# Reading an antibody interface on a CopG family regulator, one mutant at a time

A tyrosine on a helix, one turn from a second tyrosine, is the landmark of the site studied here. Its ring offers a flat surface for packing, and its hydroxyl can donate or accept a hydrogen bond. It belongs to our target, a CopG family transcriptional regulator from Cyanobacteriota.

Target sequence: MNDNQEIKITLSVGEVNQILDALGNLSYRQVYQLIGKIQRQAEDQLQPPANSHSIHPETKTVSE

The binder is an antibody Fv, made of the variable domains of a heavy chain (HC) and a light chain (LC).

Starting design: VH: QVQLVQSGAEVKKPGASVKVSCKASGYSLISYIVHWVRQAPGQGLEWMGRIYTTGTSIKYAPRLQDRVTMTRDTSTSTVYMELSSLRSEDTAVYYCARFEYDEVMAYWGQGTTVTVSS VL: DVVMTQSPLSLPVTLGQPASISCKSSQSLVDSDGNNALHWFQQRPGQSPRRLIYKASNRSSGVPDRFSGSGSGTDFTLKISRVEAEDVGVYYCMQSLESPFTFGQGTRLEIK

The two are predicted to dock like this:
């Protein structure tokens, strides 16, 4: 059994934030790095298309 | 390039409350963590607590939990820290700081000076 | 609460010479992933703190490579290989393993 095997899962922004909220109620020693990993991976996928160098702070999602 | 901008300096009397705001210039649809840290004159740093920008997750330092309340307004990308029943020893500069991924407190606000005097 | 103890509390250094700051925690800071939940901050006079090092040894973006962090468990060190005038300020270690997060007392670095 390899606990370090990576998998990919598709989640909505709302589901990601629900997970982060739940993790925030656990001990930091248990989940600290996992919170950061989830945030980074989710934010990286919400970047605007490659020809954009700015993110409007109040409005944008990746969706059309 | 996240910038955190805090509300201006405040002078308060003992027994009053103060509410300090912290506004991020960048907006994220993914919840992130804002910490509050204070520094009394000539002294070190004290962690007060932290709040997630969405959802319900909030944690306060036990020493302050009876007097501190943290709230958020996601529509304006602003978090707030309110400290009630102020005492002279609450005189300090109050900082907000943002968690960036697994990089704790990567960005700090400019600080808000709160002076409690009779 | 996890107690963070820094030494020295005052550190006069000659320009161009190395500096070393110790931080000790009252309990191990190793998290469940094997990382050390220990971070270093610099506060220049009149400024907000700035993170220098996270997770014991990772240099923050924009921090000169003359700054380095090392250590594990309960004993940690911040080193500056060649002190420059802009390095004057107070340096803090902080643990983020257990709530409440706690800081060391600070080490004031001064040019002598």
């Amino acid at each position: 059994m390899n606990d370090n095997q990576e998998i990919k899962i598709t989640l909505s922004v709302g589901e990601v934030n629900q997970i982060l909220d739940a993790l925030g109620n656990l001990s930091y020693r248990q989940v600290y790095q996992l919170i950061g990993k989830i945030q980074r991976q989710a934010e990286d996928q919400l970047q605007p298309p490659a020809n954009s160098h700015s993110i409007h702070p109040e409005t944008k999602t990746v969706s059309e | 390039q996240v910038q955190l901008v805090q509300s201006g300096a405040e002078v308060k009397k003992p027994g009053a409350s103060v509410k300090v705001s912290c506004k991020a210039s960048g907006y994220s649809l993914i919840s992130y963590i804002v910490h509050w840290v204070r520094q009394a004159p000539g002294q070190g740093l004290e962690w007060m607590g932290r709040i997630y920008t969405t959802g319900t997750s909030i944690k306060y330092a036990p020493r302050l939990q009876d007097r501190v309340t943290m709230t958020r307004d996601t529509s304006t990308s602003t978090v707030y820290m309110e400290l009630s029943s102020l005492r002279s020893e609450d005189t300090a500069v109050y900082y907000c700081a943002r968690f960036e991924y697994d990089e704790v407190m990567a960005y700090w606000g400019q600080g808000t000076t709160v002076t409690v005097s009779s | 609460d996890v107690v963070m103890t820094q030494s020295p509390l005052s550190l006069p250094v000659t320009l161009g010479q190395p500096a070393s700051i110790s931080c000790k925690s009252s309990q191990s800071l190793v998290d469940s992933d094997g990382n050390n939940a220990l971070h270093w901050f610099q506060q220049r006079p009149g400024q907000s703190p700035r993170r220098l090092i996270y997770k014991a040894s990772n240099r923050s973006s924009g921090v000169p490579d003359r700054f380095s962090g090392s250590g594990s468990g309960t004993d940690f060190t911040l080193k500056i290989s060649r002190v420059e005038a802009e390095d004057v300020g107070v340096y803090y270690c902080m643990q983020s393993l257990e709530s409440p997060f706690t800081f060391g007392q600070g080490t004031r670095l001064e040019i002598k």

All structures and binding changes described here are computed, and none is measured. Residues are numbered sequentially along each chain, without a standard antibody scheme. Each mutant is built on the current lead, the best design so far, and compared with it.

## 1. HC G55H + HC D102S

The HC G55H + HC D102S substitutions are predicted to reduce affinity for the target. One puts a histidine ring on a flexible CDR-H2 position, and the other removes a negative charge from CDR-H3. Neither the starting design nor this mutant can be placed reliably on the target, so contacts cannot explain the loss. The starting design remains the current lead.

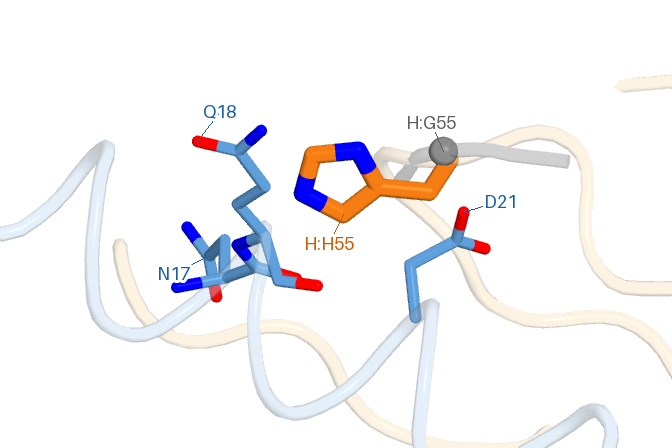
HC G55H is shown near target N17, Q18 and D21, with the old side chain in gray, the new one in orange and target residues in blue. In every panel, a dashed line is a polar contact in that particular model; the text follows the consensus of the predictions, so the two can differ.

## 2. HC R98G + LC F101Y

With HC R98G + LC F101Y, the predicted affinity of the binder falls. The base of CDR-H3 loses a long, charged side chain, while a ring in CDR-L3 gains a hydroxyl. The binding geometry is still uncertain, which leaves the cause open, and neither mutation is kept.

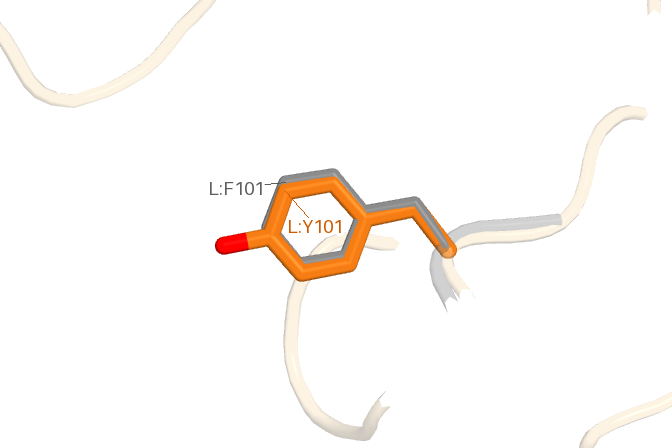
LC F101Y is shown with the old binder laid onto the new pose and no target residue near enough to draw.

## 3. HC S57N + HC Y101G

The computed outcome of HC S57N + HC Y101G is no real change in binding. CDR-H2 trades a hydroxyl for an amide, and CDR-H3 gives up an aromatic ring. Without a dependable structure for either complex, the tie says little about these positions. We stay with the starting design.

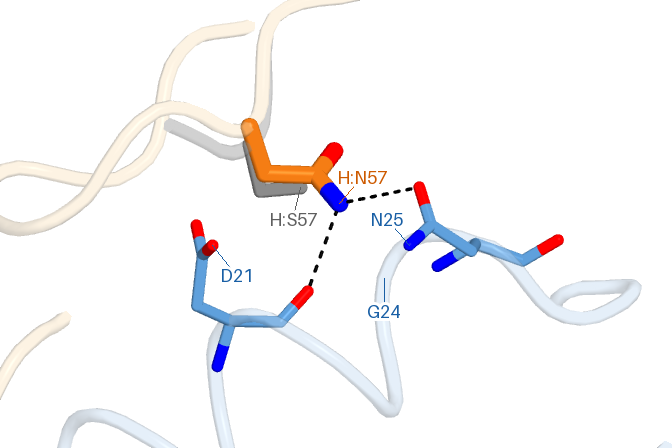
HC S57N is shown beside target D21, G24 and N25.

## 4. LC A37L

The LC A37L variant shows far better predicted binding. The Fv now takes a well-defined position on the target, with the new CDR-L1 leucine resting against target Y32, the landmark tyrosine.

Alanine offers only a methyl group, whereas leucine reaches farther and can cover part of an aromatic ring. That added nonpolar contact plausibly helps seat the binder. Because the mutation comes alone, the gain can be assigned to it, and this mutant becomes the current lead.

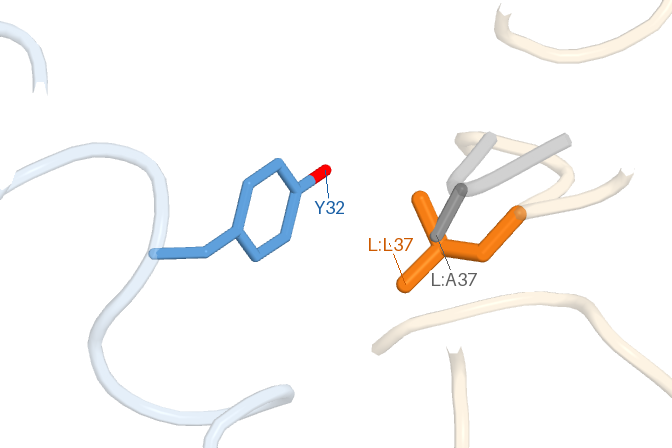
LC A37L is shown with target Y32.

## 5. HC L29W

The HC L29W substitution is neutral with respect to predicted affinity. In CDR-H1, the leucine lies against target V13 and L46, and its backbone hydrogen-bonds to target N17. Tryptophan preserves all this, reaches target P49 and bonds to the backbone of target Q47. Extra contacts need not improve a design, and these may be too peripheral to matter. The leucine stays.

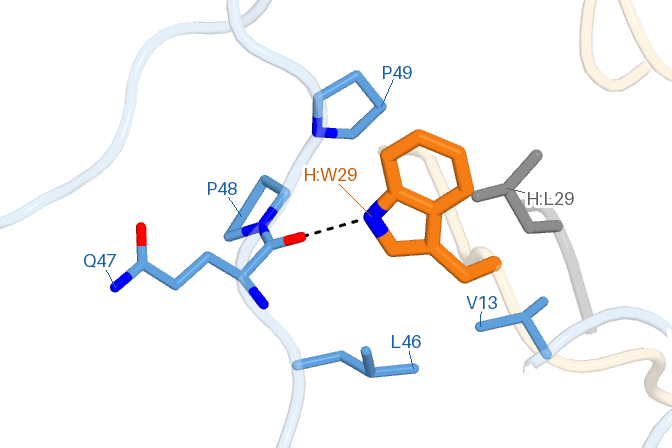
HC L29W is shown among target V13, L46, Q47, P48 and P49.

## 6. HC Y101Q + HC D102Q

With HC Y101Q + HC D102Q, modelled affinity for the target falls. In the current lead's CDR-H3, HC Y101 lies across target G36, Q39 and R40, while HC D102 touches target Y32 and forms a salt bridge with target R40.

Glutamine at HC 101 retains only the contact with target R40. At HC 102 it replaces the aspartate's interactions with a hydrogen bond to the backbone of target Q33. LC K55 comes to rest on target Y32, apparently without making up the difference. Either mutation could be responsible, and both are dropped.

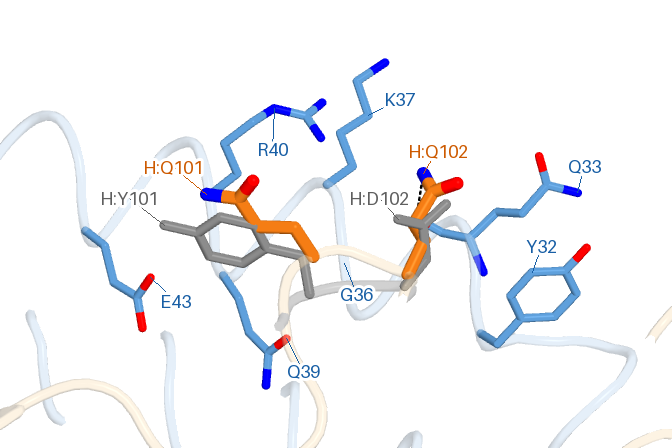
HC Y101Q + HC D102Q is shown with target residues including Y32, Q33, G36, Q39 and R40.

## 7. HC G55Y + HC T56Y

The predicted outcome of HC G55Y + HC T56Y is a large loss of binding. Beforehand, HC G55 just grazes target D21, and HC T56 hydrogen-bonds to that aspartate through both backbone and side chain. Afterward, the Fv no longer has a reliable placement.

Two bulky rings probably crowd this close-fitting stretch of CDR-H2, and the loop may also miss glycine's flexibility or threonine's well-placed hydroxyl. The current lead is unchanged.

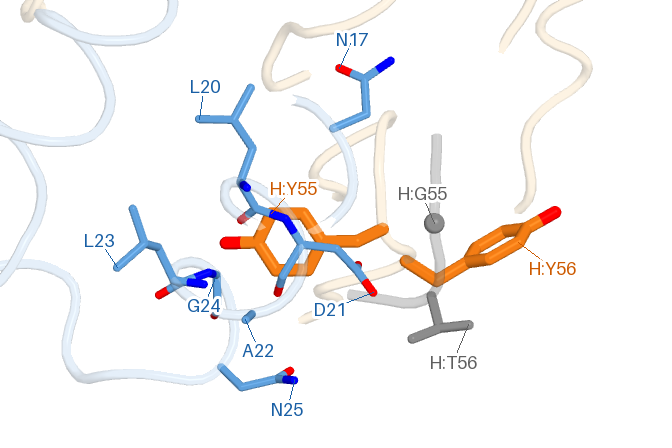
HC G55Y + HC T56Y is laid onto the earlier design's pose, near target residues including N17, L20, D21 and G24.

## 8. HC Y52F + LC L97Y

The HC Y52F + LC L97Y variant shows better computed binding. In CDR-H2, phenylalanine covers target L20 and G24 as tyrosine did, so this nonpolar patch seems not to need the hydroxyl. In CDR-L3, the new tyrosine keeps leucine's contact with target R29 and adds a hydrogen bond to it through the binder's backbone. Aromatic rings generally pair well with arginine's flat, charged end.

The gain comes despite lost salt bridges between HC D102 and target R40 and between LC E98 and target R29. We cannot divide the credit, and both mutations enter the current lead.

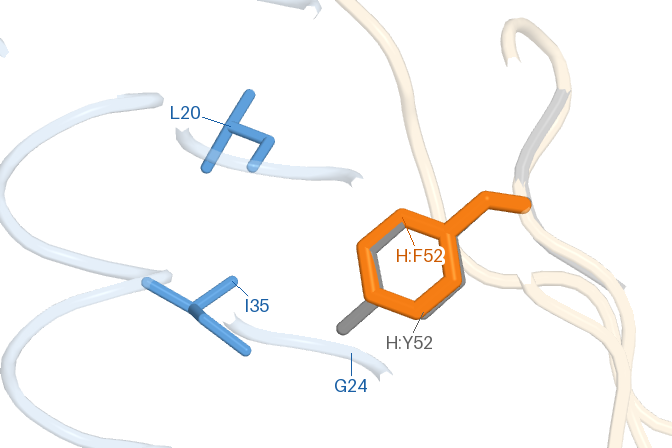
HC Y52F is shown with target L20, G24 and I35.

## 9. LC N35V + LC S96Y

The LC N35V + LC S96Y substitutions are predicted to be neutral for affinity. Valine in CDR-L1 gives up asparagine's hydrogen bond to target Y32 and only brushes target Y32 and Q33. Tyrosine in CDR-L3 meets target Y28, as serine did.

The heavy chain adjusts too: HC F99 leaves target Y28, and HC Y101 shifts from target G36 and Q39 to target Y32 and Q33. These gains and losses may cancel. Neither mutation is carried forward.

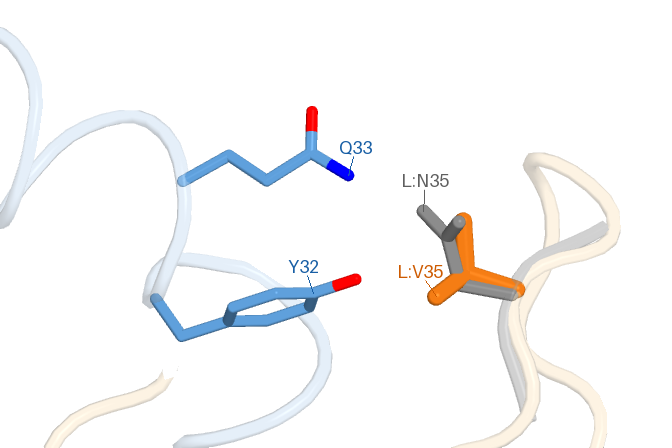
LC N35V is shown beside target Y32 and Q33.

## 10. HC Y32N + HC F99N

With HC Y32N + HC F99N, the binder's predicted affinity rises. HC Y32, in CDR-H1, only skims target Q39, and its replacement sits just as lightly by target Q39 and E43. In CDR-H3, HC F99 leans on target Y28, whereas asparagine hydrogen-bonds to it.

Elsewhere, HC I33 and HC F52 both reach target I35, and LC D33 gains a hydrogen bond to target Q33. Removing the rings may let neighboring loops settle closer, though neither mutation is tested alone. Both join the current lead.

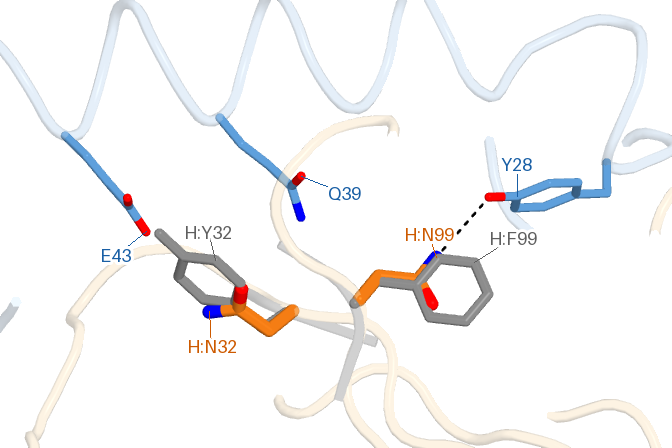
HC Y32N + HC F99N is shown with target Y28, Q39 and E43.

## 11. HC Y101F + LC S96G

The modelled outcome of HC Y101F + LC S96G is no real change in binding. Phenylalanine still spans target G36, Q39, R40 and E43, but lacks tyrosine's hydrogen bond to that glutamate. Glycine at LC 96 largely withdraws from target Y28, and the bond between LC D33 and target Q33 disappears. These interactions therefore look dispensable here. The current lead stands.

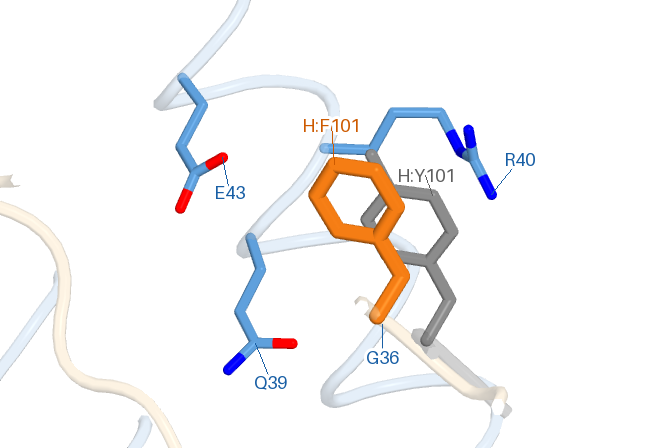
HC Y101F is shown against target G36, Q39, R40 and E43.

## 12. HC Y101G + LC E98D

The HC Y101G + LC E98D variant shows essentially unchanged predicted binding. Glycine reduces the tyrosine's broad footprint to a faint touch on target G36 and Q39. Meanwhile, aspartate in CDR-L3 forms a salt bridge with target R29, which the longer glutamate hardly contacts.

The new bridge might offset the missing ring, or the ring might contribute less than its footprint suggests. This pair cannot distinguish the two readings, and it is not kept.

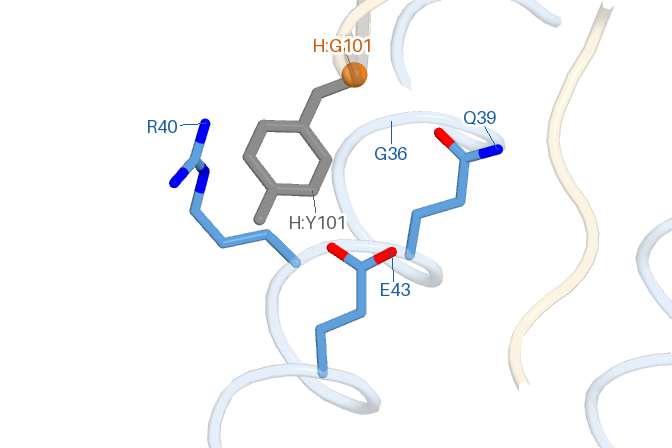
HC Y101G is shown with target G36, Q39, R40 and E43.

## 13. HC K59S

The HC K59S substitution is neutral with respect to computed affinity. The CDR-H2 lysine hydrogen-bonds to the backbone of target L26, in a loop between helices, while the shorter serine makes no lasting contact. Holding a flexible lysine still and displacing its water may cost about as much as the bond returns. The current lead retains lysine.

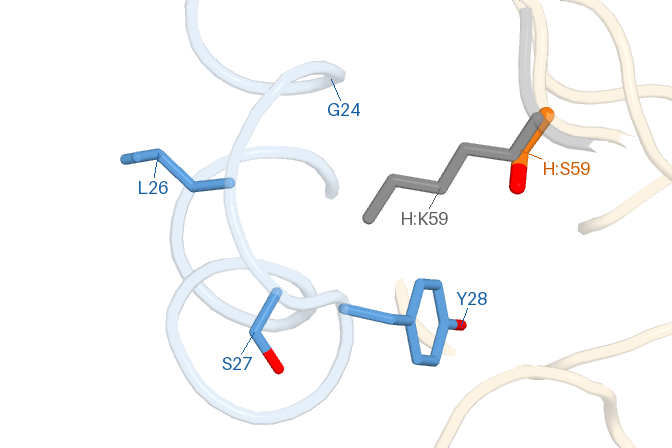
HC K59S is shown near target G24, L26, S27 and Y28.

## 14. HC L29V

With HC L29V, predicted affinity stays about where it was. Leucine in the current lead contacts target L46, and valine contacts target V13 instead. Both keep the hydrogen bond from their backbone to target N17. As with tryptophan, changing the packing here seems to matter little, and the mutation is set aside.

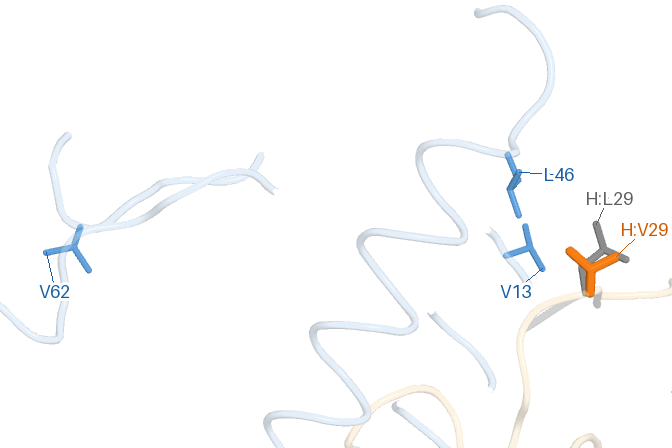
HC L29V is shown with target V13, L46 and V62.

## 15. HC S31L + HC N99L

The expected outcome of HC S31L + HC N99L is a large loss of binding. In CDR-H1, the backbone of HC S31 bonds to target N17 and Q39. Leucine keeps the first bond and presses against target N17, but loses the link to target Q39. At HC 99, leucine cannot supply asparagine's hydrogen bond and scarcely meets target Y28. HC I33 also parts from target I35.

Both mutations put nonpolar side chains among polar interactions, which plausibly disturbs the close fit, although their separate costs are unknown. Neither is retained.

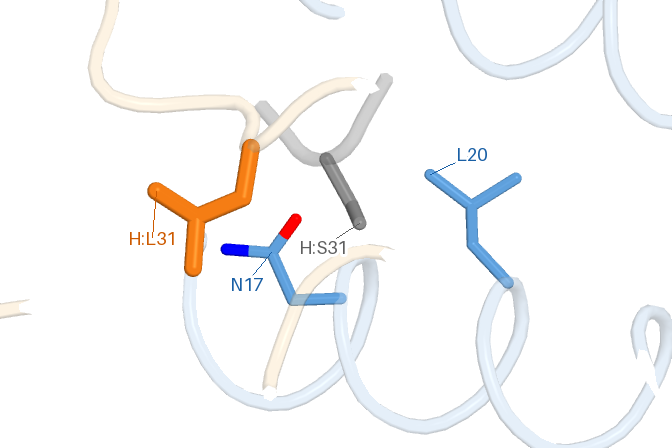
HC S31L is shown beside target N17 and L20.

## 16. HC L29S + HC Y101G

The HC L29S + HC Y101G variant shows about the same modelled binding. Serine loses the contact with target L46 but preserves the backbone bond to target N17. Glycine again leaves only glancing contact with target G36 and Q39.

This time no new salt bridge accompanies the loss of the ring, which supports the reading that HC Y101 contributes little. The current lead is kept.

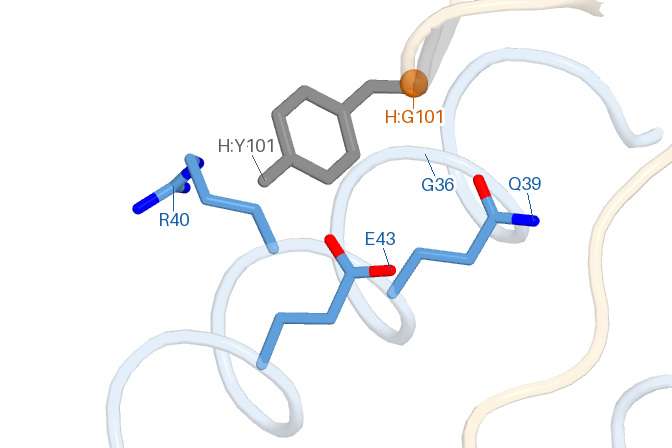
HC Y101G is shown alongside target G36, Q39, R40 and E43.

## What this target wants from a binder

The best design is mutant 10, which carries HC Y32N + HC Y52F + HC F99N + LC A37L + LC L97Y. It has a confidently modelled interface and is predicted to bind far better than the starting design.

Final design: VH: QVQLVQSGAEVKKPGASVKVSCKASGYSLISNIVHWVRQAPGQGLEWMGRIFTTGTSIKYAPRLQDRVTMTRDTSTSTVYMELSSLRSEDTAVYYCARNEYDEVMAYWGQGTTVTVSS VL: DVVMTQSPLSLPVTLGQPASISCKSSQSLVDSDGNNLLHWFQQRPGQSPRRLIYKASNRSSGVPDRFSGSGSGTDFTLKISRVEAEDVGVYYCMQSYESPFTFGQGTRLEIK

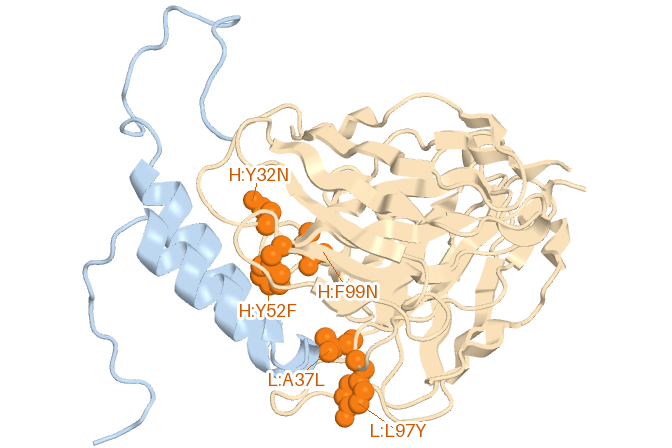
The final complex is shown with the target in pale blue, the binder in pale orange and side chains that differ from the start as orange spheres.

The predictions favor a binder that surrounds target Y28, R29 and Y32. The clearest preference is for leucine over alanine at LC 37, where a longer nonpolar side chain reaches target R29 and Y32. LC D31, LC N35, LC K55 and HC D102 also gather around target Y32.

Other preferences come in pairs. Tyrosine at LC 97, against target R29, is favored together with phenylalanine at HC 52, over target L20, G24 and I35. A compact hydrogen-bonding asparagine at HC 99, facing target Y28, is favored together with asparagine at HC 32.

The modelled interface also relies on close approaches by CDR-H1 to target N17 and Q39 and by CDR-H2 to target D21. The predictions favor keeping HC S31, G55 and T56 small. They disfavor paired tyrosines at HC 55 and 56, paired leucines at HC 31 and 99 and, less strongly, paired glutamines at HC 101 and 102.

There is more freedom elsewhere. HC 29 accepts tryptophan, valine or serine, each retaining the backbone bond to target N17, while HC 59 accepts serine and HC 101 accepts phenylalanine or glycine in the combinations tried. None of these exchanges improves predicted binding, even when it adds contacts.